Researcher: The target is the inhibitor I9 domain-containing protein from Cannabis sativa: MAMADENSSSSSIHIIYTEQPPNNEEPKAYHIGILASVLGSEAAAKEALAYSYTNSASGFSAKLTPQQVALLSKDPRVLQVLPNRKMELHSGKNKAIGMLH

The starting minibinder is: SRRIIRRLKRLSRELLRRMSPSEKLQREIVRRFLEKLESGDYSDDLIQEMFFVLDYPVQKFPDLEKEFEEIFKEWLSQ

Predicted complex (target, then binder):
Amino acid sequence: MAMADENSSSSSIHIIYTEQPPNNEEPKAYHIGILASVLGSEAAAKEALAYSYTNSASGFSAKLTPQQVALLSKDPRVLQVLPNRKMELHSGKNKAIGMLH
Amino acid sequence: SRRIIRRLKRLSRELLRRMSPSEKLQREIVRRFLEKLESGDYSDDLIQEMFFVLDYPVQKFPDLEKEFEEIFKEWLSQ
Repeated sequence: MAMADENSSSSSIHIIYTEQPPNNEEPKAYHIGILASVLGSEAAAKEALAYSYTNSASGFSAKLTPQQVALLSKDPRVLQVLPNRKMELHSGKNKAIGMLH
Repeated sequence: SRRIIRRLKRLSRELLRRMSPSEKLQREIVRRFLEKLESGDYSDDLIQEMFFVLDYPVQKFPDLEKEFEEIFKEWLSQ
């Protein structure tokens, strides 16, 4: 993997699958902790987190640069990192769900 | 919404039939969604999660991808 130039990359949504949270840790807090480890703070992680998956597998989607993806891919808690290729699909429903609340 | 659930079940079953055995994590994810749909143990949160998560495995099968998009459009319109 080539080291990406931070100045040449924009962030985009990725899907990250993780191991199950240990000791019944709250899933969203677990996901924020993993994300914070590559973003540098919990505040940045909360802002980058798009969705936390808890129903079928442990994972989350988040806005990440290629460099951050590379770092997450090396994290032993991370099982798979996938690019989100249907941004309109995810963006449209996220907006609709937000309006319902 | 019963129609959406029926279509998602059918899609999930076909995904499992077609997906490579080597895709263990993705197959397990689809299997767990199908179990929840079949048992009736699902919510809007589960359905939303399916639309985020199944995008990856459906892309391997153009006909299933088309059905997935049609289901998503129907869900958004309700």

Modeller: All structures and binding effects here are computed predictions, with no experimental measurements behind them.

Researcher: Take E49Q with E69H. The binder's E49, in helix 3, packs against target Y53 and hydrogen-bonds to the T54–S56 loop. Its E69, in helix 4, forms a salt bridge with target K86.

Modeller: That variant scores below the starting design, which remains our reference. It has no reliable docked position. Glutamine keeps glutamate's size without its charge, so the loop may need a carboxylate, though losing the salt bridge could also matter.

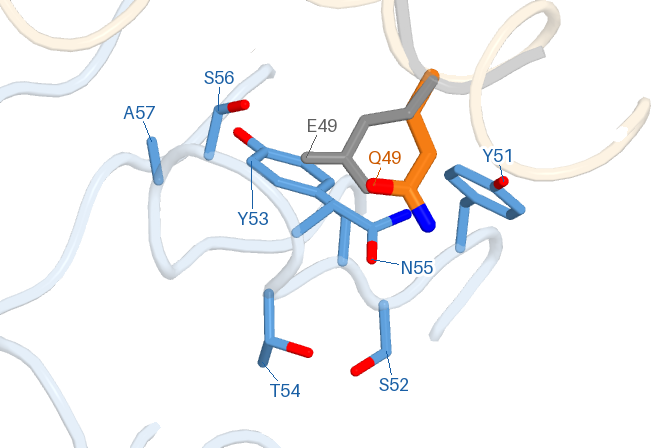
E49Q beside target Y53, T54, N55 and S56, with the old side chain gray, the new one orange and target residues blue. Throughout, dashed lines are the polar contacts of just the one model drawn; the text follows the consensus of the predictions, so the two can differ.

Researcher: What about F68M? This helix 4 phenylalanine only grazes target L89.

Modeller: Predicted binding is about the same, so the reference stays. Methionine makes no lasting contact, while binder L25 picks up target L79 elsewhere. The ring probably contributes little to the interface.

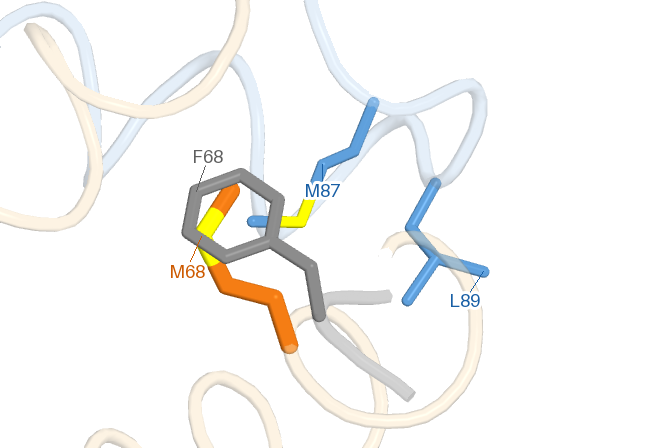
F68M with target M87 and L89.

Researcher: And W75Y with L76K? Both binder residues lie against target K93 near the end of helix 4, and W75 also reaches I97.

Modeller: The variant scores level with the reference and is not kept. Neither replacement holds a steady contact. Binder F52 trades target Y51 for M87, and Q48 and E49 each lose some contact. The original packing at the helix end seems dispensable here.

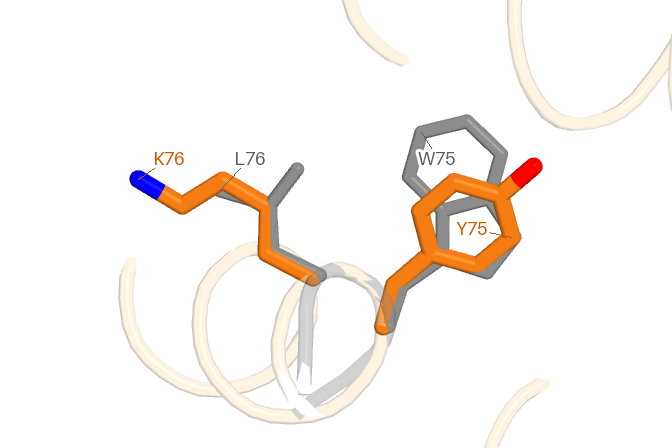
W75Y and L76K, with the old binder overlaid on the new pose and no target residue near enough to draw.

Researcher: Suppose we combine Q48I and E65N. The binder's Q48 rests on target Y51 and I97, and its E65 forms salt bridges with R85 and K86.

Modeller: The modelled interface is about as good as before, and the reference stands. I48 retains target Y51, and N65 hydrogen-bonds to K86. Binder D45 gains a hydrogen bond to Y51, and F52 reaches target I15 and S61, which may offset the lost salt bridges.

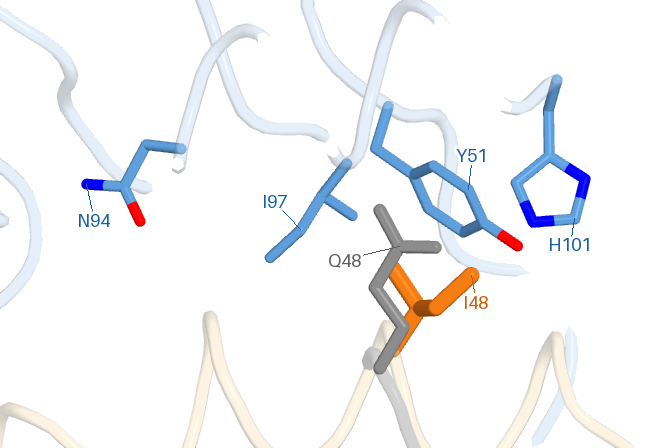
Q48I with target Y51, N94 and I97.

Researcher: How about E49P with F52E? Binder E49 hydrogen-bonds to the target loop, and F52 sits against target Y51, Y53 and H90.

Modeller: This one is less likely to bind, by the model, and no dependable pose emerges. Proline cannot reproduce glutamate's side-chain hydrogen bonds and may distort helix 3. F52E also swaps an aromatic ring for a charge, so neither mutation can be blamed alone.

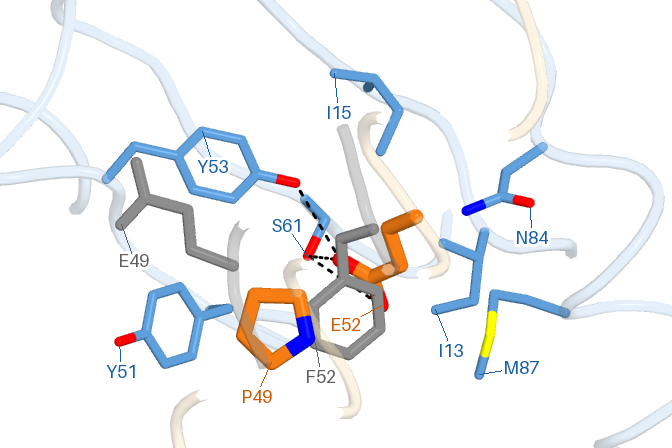
E49P and F52E with target I15, Y51, Y53 and M87.

Researcher: What if E49K and E69K reverse the binder's charges facing the target's T54–S56 loop and K86?

Modeller: The pair is predicted to bind worse, again without a settled pose. Lysine cannot accept hydrogen bonds from backbone NH groups, and at 69 it could repel target K86. Replacing E49 is the common thread in these uncertain poses, though always alongside another mutation.

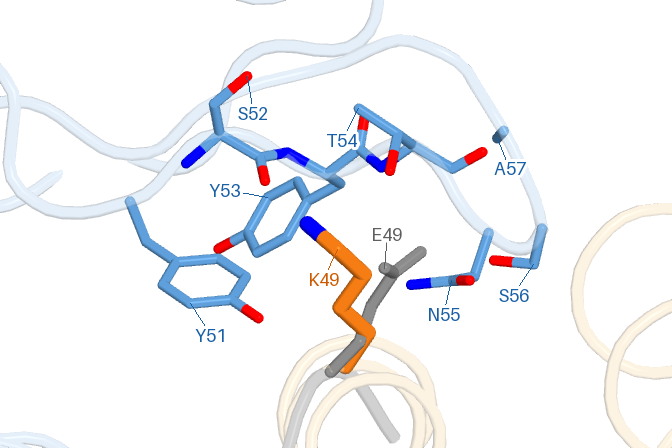
E49K overlaid on the earlier design's pose, beside target Y53, T54, N55 and S56.

Researcher: Consider V53I. This binder valine, in helix 3, packs against the target's strand residues Y17 and Y53.

Modeller: It scores much like the reference, which we retain. Isoleucine only brushes target Y17 and S56. The extra carbon seems to be tolerated without adding useful packing in this setting.

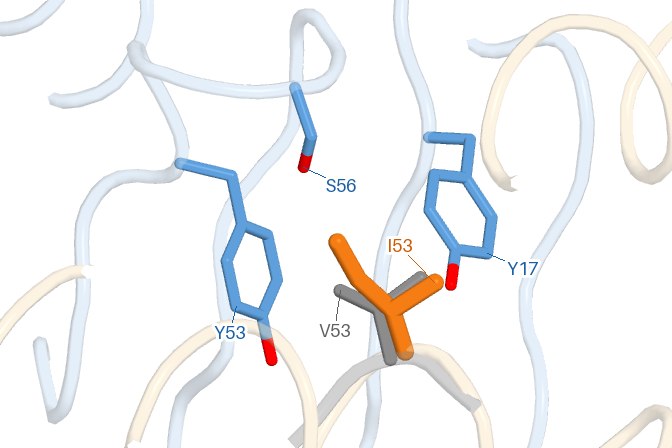
V53I with target Y17, Y53 and S56.

Researcher: And L76I, where the binder's leucine leans on target K93?

Modeller: Predicted binding hardly changes, so it is not adopted. I76 has no stable contact, and binder Q48 and F52 both lose target Y51. As with lysine at 76, the leucine's contact appears expendable.

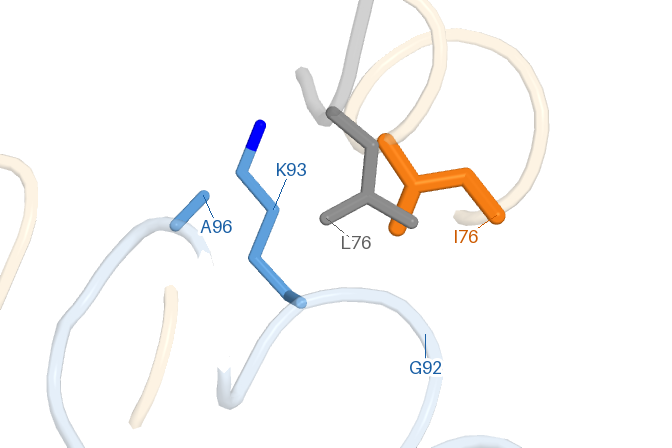
L76I with target G92, K93 and A96.

Researcher: What does D45N do? The binder's aspartate just skims target N55.

Modeller: The variant is about as likely to bind, by the model, and the reference holds. Asparagine lightly touches target Y51 and N55, suggesting that a charge at this fringe position matters little.

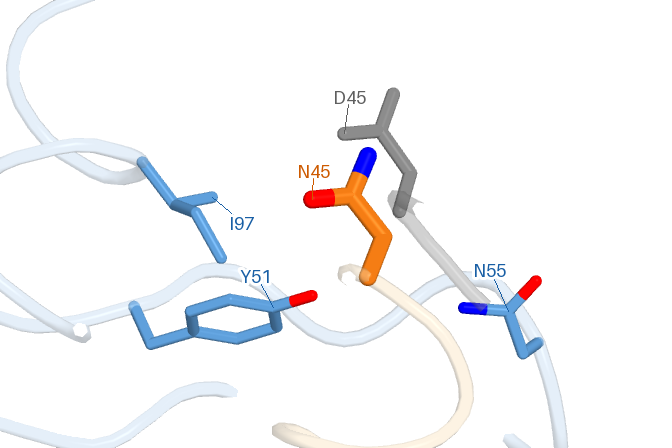
D45N with target Y51, N55 and I97.

Researcher: Take F52D, replacing the binder ring that packs against target Y51, Y53 and H90.

Modeller: The modelled interface improves greatly, and this becomes the reference. D52 hydrogen-bonds to target Y53 and still packs against it. Binder D55 gains a salt bridge to K86 and L25 reaches L79, while Q48 loses Y51. A short acid plausibly suits the tyrosine hydroxyl and this positively charged region better than a bulky ring does.

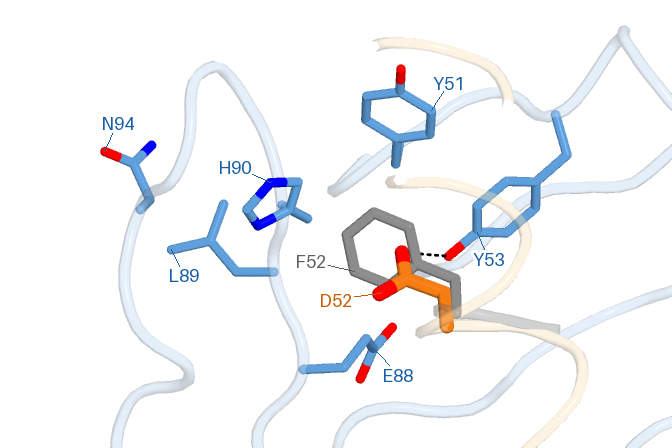
F52D with target Y51, Y53, L89 and H90.

Researcher: On that background, what about Q59R with E65N? Binder Q59 now only grazes target R85, and E65 has no steady partner.

Modeller: The variant scores far below the reference. R59 puts a positive charge close to target R85, and N65 barely meets K86, although binder E49 gains a hydrogen bond to the A57 backbone. Repulsion is a plausible cause, but the pair also removes an acid near those basic residues.

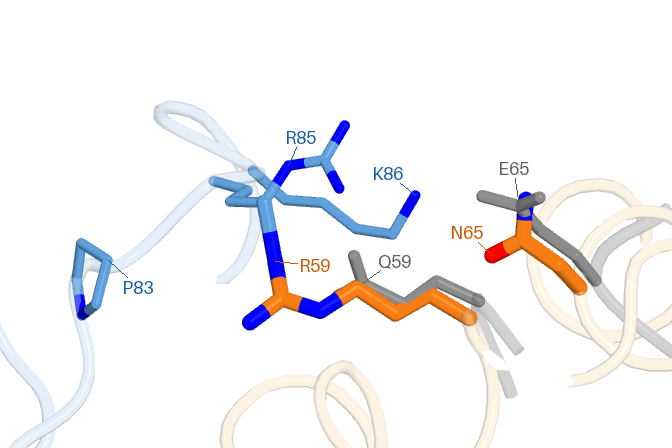
Q59R and E65N with target P83, R85 and K86.

Researcher: And E69Y? In this reference, the binder's glutamate makes only glancing contact with target K86.

Modeller: It is predicted to bind more weakly. Tyrosine hydrogen-bonds to target R85 and packs against K86, and backbone hydrogen bonds appear elsewhere, while binder L25 loses Q80. Those gains do not explain the decline. Perhaps the negative charge helps even without a firm salt bridge.

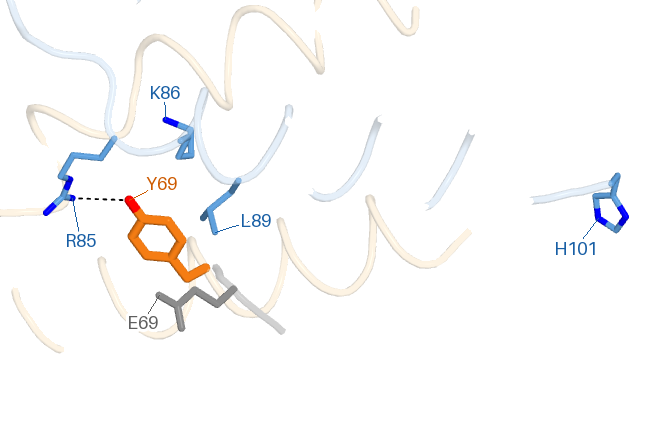
E69Y with target R85, K86 and L89.

Researcher: What about E65N with F72Y? Neither of these helix 4 residues currently holds on to the target.

Modeller: The modelled interface deteriorates. N65 remains unengaged, and Y72 only brushes target K86. Despite new backbone hydrogen bonds, binder D55 loses its salt bridge to K86 and K36 loses target N55. Those losses may be responsible, but I cannot assign them to either mutation.

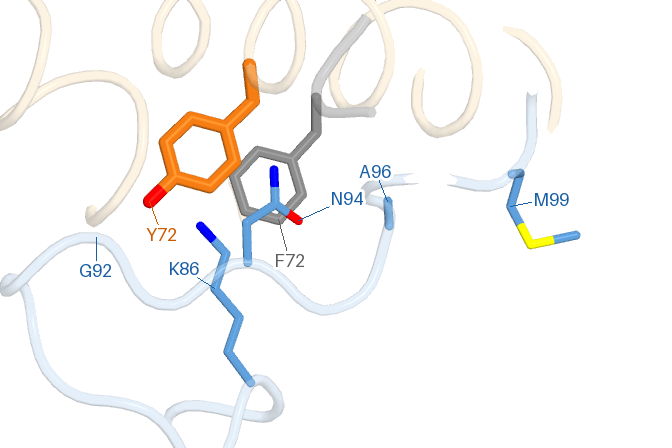
F72Y with target K86, G92 and N94.

Researcher: Consider I29A, in binder helix 2. The isoleucine packs against target Y17 and A57.

Modeller: That variant is far less likely to bind, by the model, and cannot be placed reliably. Alanine is probably too small to cover this hydrophobic patch. Since the mutation comes alone, it is good evidence that bulk at 29 supports the interface.

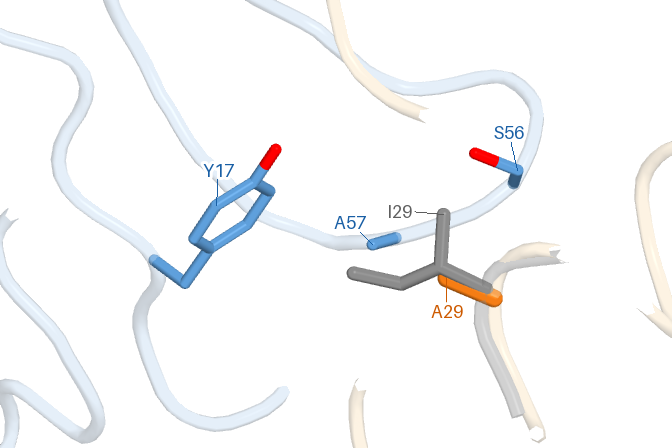
I29A overlaid on the earlier design's pose, with target Y17, S56 and A57.

Researcher: Suppose V53I and W75Y go in together. Binder V53 sits against target Y17 and Y53, while W75 now lacks a steady contact.

Modeller: This combination is predicted to bind better and becomes the reference. I53 packs against both tyrosines, and Y75 meets target N94. Binder D55 and E69 engage H90, and F72 reaches K93. Both mutations appeared in neutral variants before F52D, so the gain may depend on D52 or on their pairing. Neither earns the credit alone.

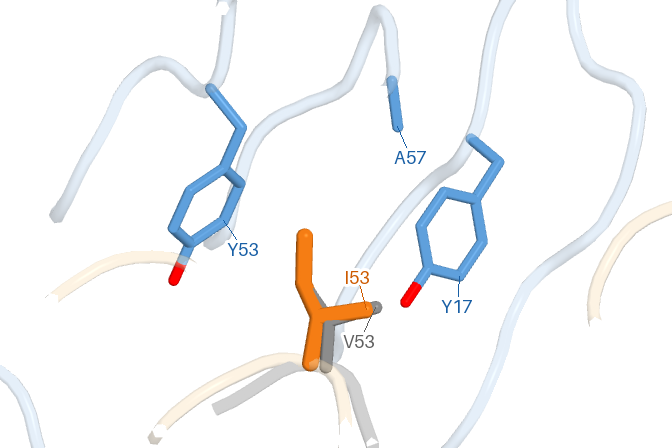
V53I with target Y17, Y53 and A57.

Researcher: How does Q59R fare by itself? The binder's glutamine now packs against target R85.

Modeller: It scores below the reference. Arginine keeps the packing but brings like charges together. Binder E49 and F51 lose hydrogen bonds to the backbones of target T54 and H90, and D52 loses L89. With the mutation isolated, repulsion from R85 is a more convincing explanation.

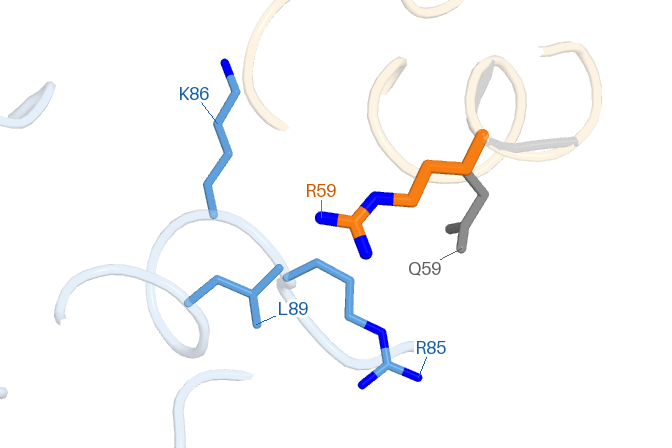
Q59R with target R85, K86 and L89, the old binder overlaid on the new pose.

Researcher: And Q59R together with L76A? Binder Q59 rests on target R85, and L76 on N94.

Modeller: The modelled interface deteriorates, and the pose shifts. R59 now just touches target P83, and A76 has no lasting contact. Binder E49 loses its bond to T54, and F51 lets go of H90. The shift may be a way of avoiding R85. Since Q59R is unfavorable alone, this says little about alanine at 76.

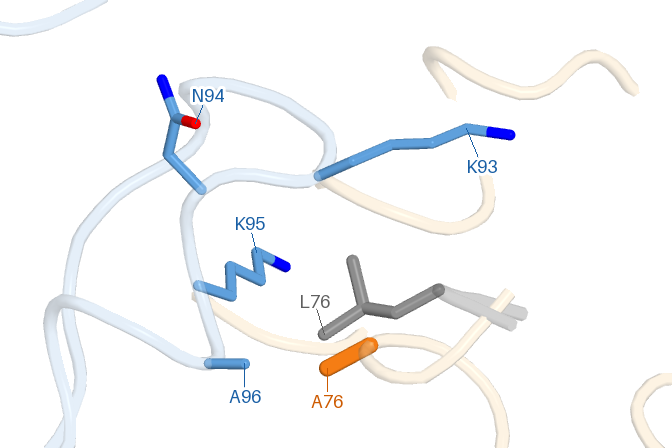
L76A with target K93, N94 and A96.

Researcher: What about Q48I on its own? In this reference, the binder's glutamine lies against target N94.

Modeller: It is predicted to bind worse. Isoleucine packs against target Y51 and I97 instead, while binder D45 hydrogen-bonds to Y51 and D55 packs on K86. However, F51 loses H90 and D52 loses L89. The new hydrophobic contacts may favor an arrangement that fits the target's L89–N94 stretch less well. That would also suit the neutral result of the earlier Q48I pair, which came before D52 engaged this stretch.

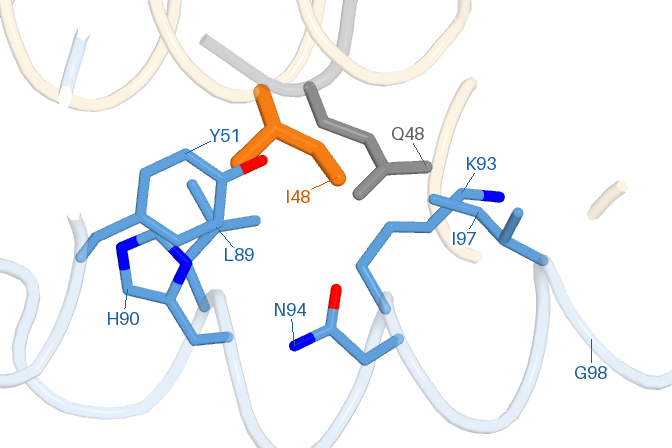
Q48I with target Y51, H90, N94 and I97.

Researcher: Which design comes out best overall?

Modeller: The one carrying F52D, V53I and W75Y. It scores far above the start, and its interface is predicted with confidence. Its sequence is: SRRIIRRLKRLSRELLRRMSPSEKLQREIVRRFLEKLESGDYSDDLIQEMFDILDYPVQKFPDLEKEFEEIFKEYLSQ

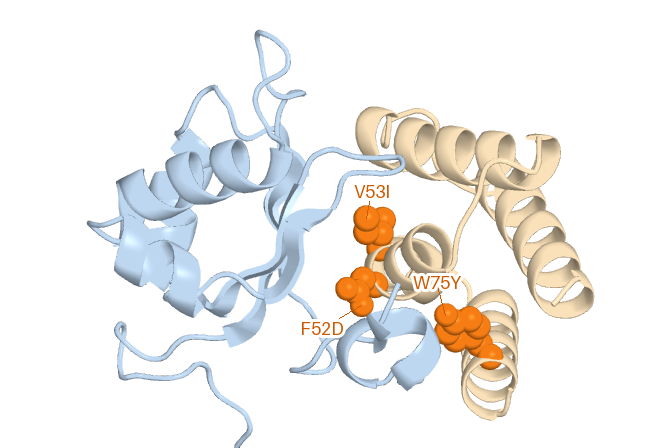
The final complex, with the target pale blue, the binder pale orange and the side chains that differ from the start as orange spheres.

Researcher: So what does this target want from a binder?

Modeller: The predictions favor a hydrophobic patch flanked by well-placed acids. Binder L25, I29 and I53 cover target Y17, and bulk at 29 looks especially important. Q26 hydrogen-bonds to target Q80 and Y56 packs on L82, though no variant changes them.

In helix 3, the predictions favor glutamate at 49, hydrogen-bonding to the target's T54–S56 loop, and aspartate at 52. In the final design, D52 hydrogen-bonds to target Y53, S91 and the backbone of H90 and S91. Binder D55, E65 and E69 supply negative charge opposite target R85 and K86, while Q48, Y75 and L76 gather around N94.

They disfavor arginine at binder position 59, alanine at 29 and, with D52 in place, tyrosine at 69 or isoleucine at 48. Replacing E49 also looks risky, although that evidence comes only from paired mutations. Binder positions 45, 68 and 76 appear more forgiving, at least in the starting design.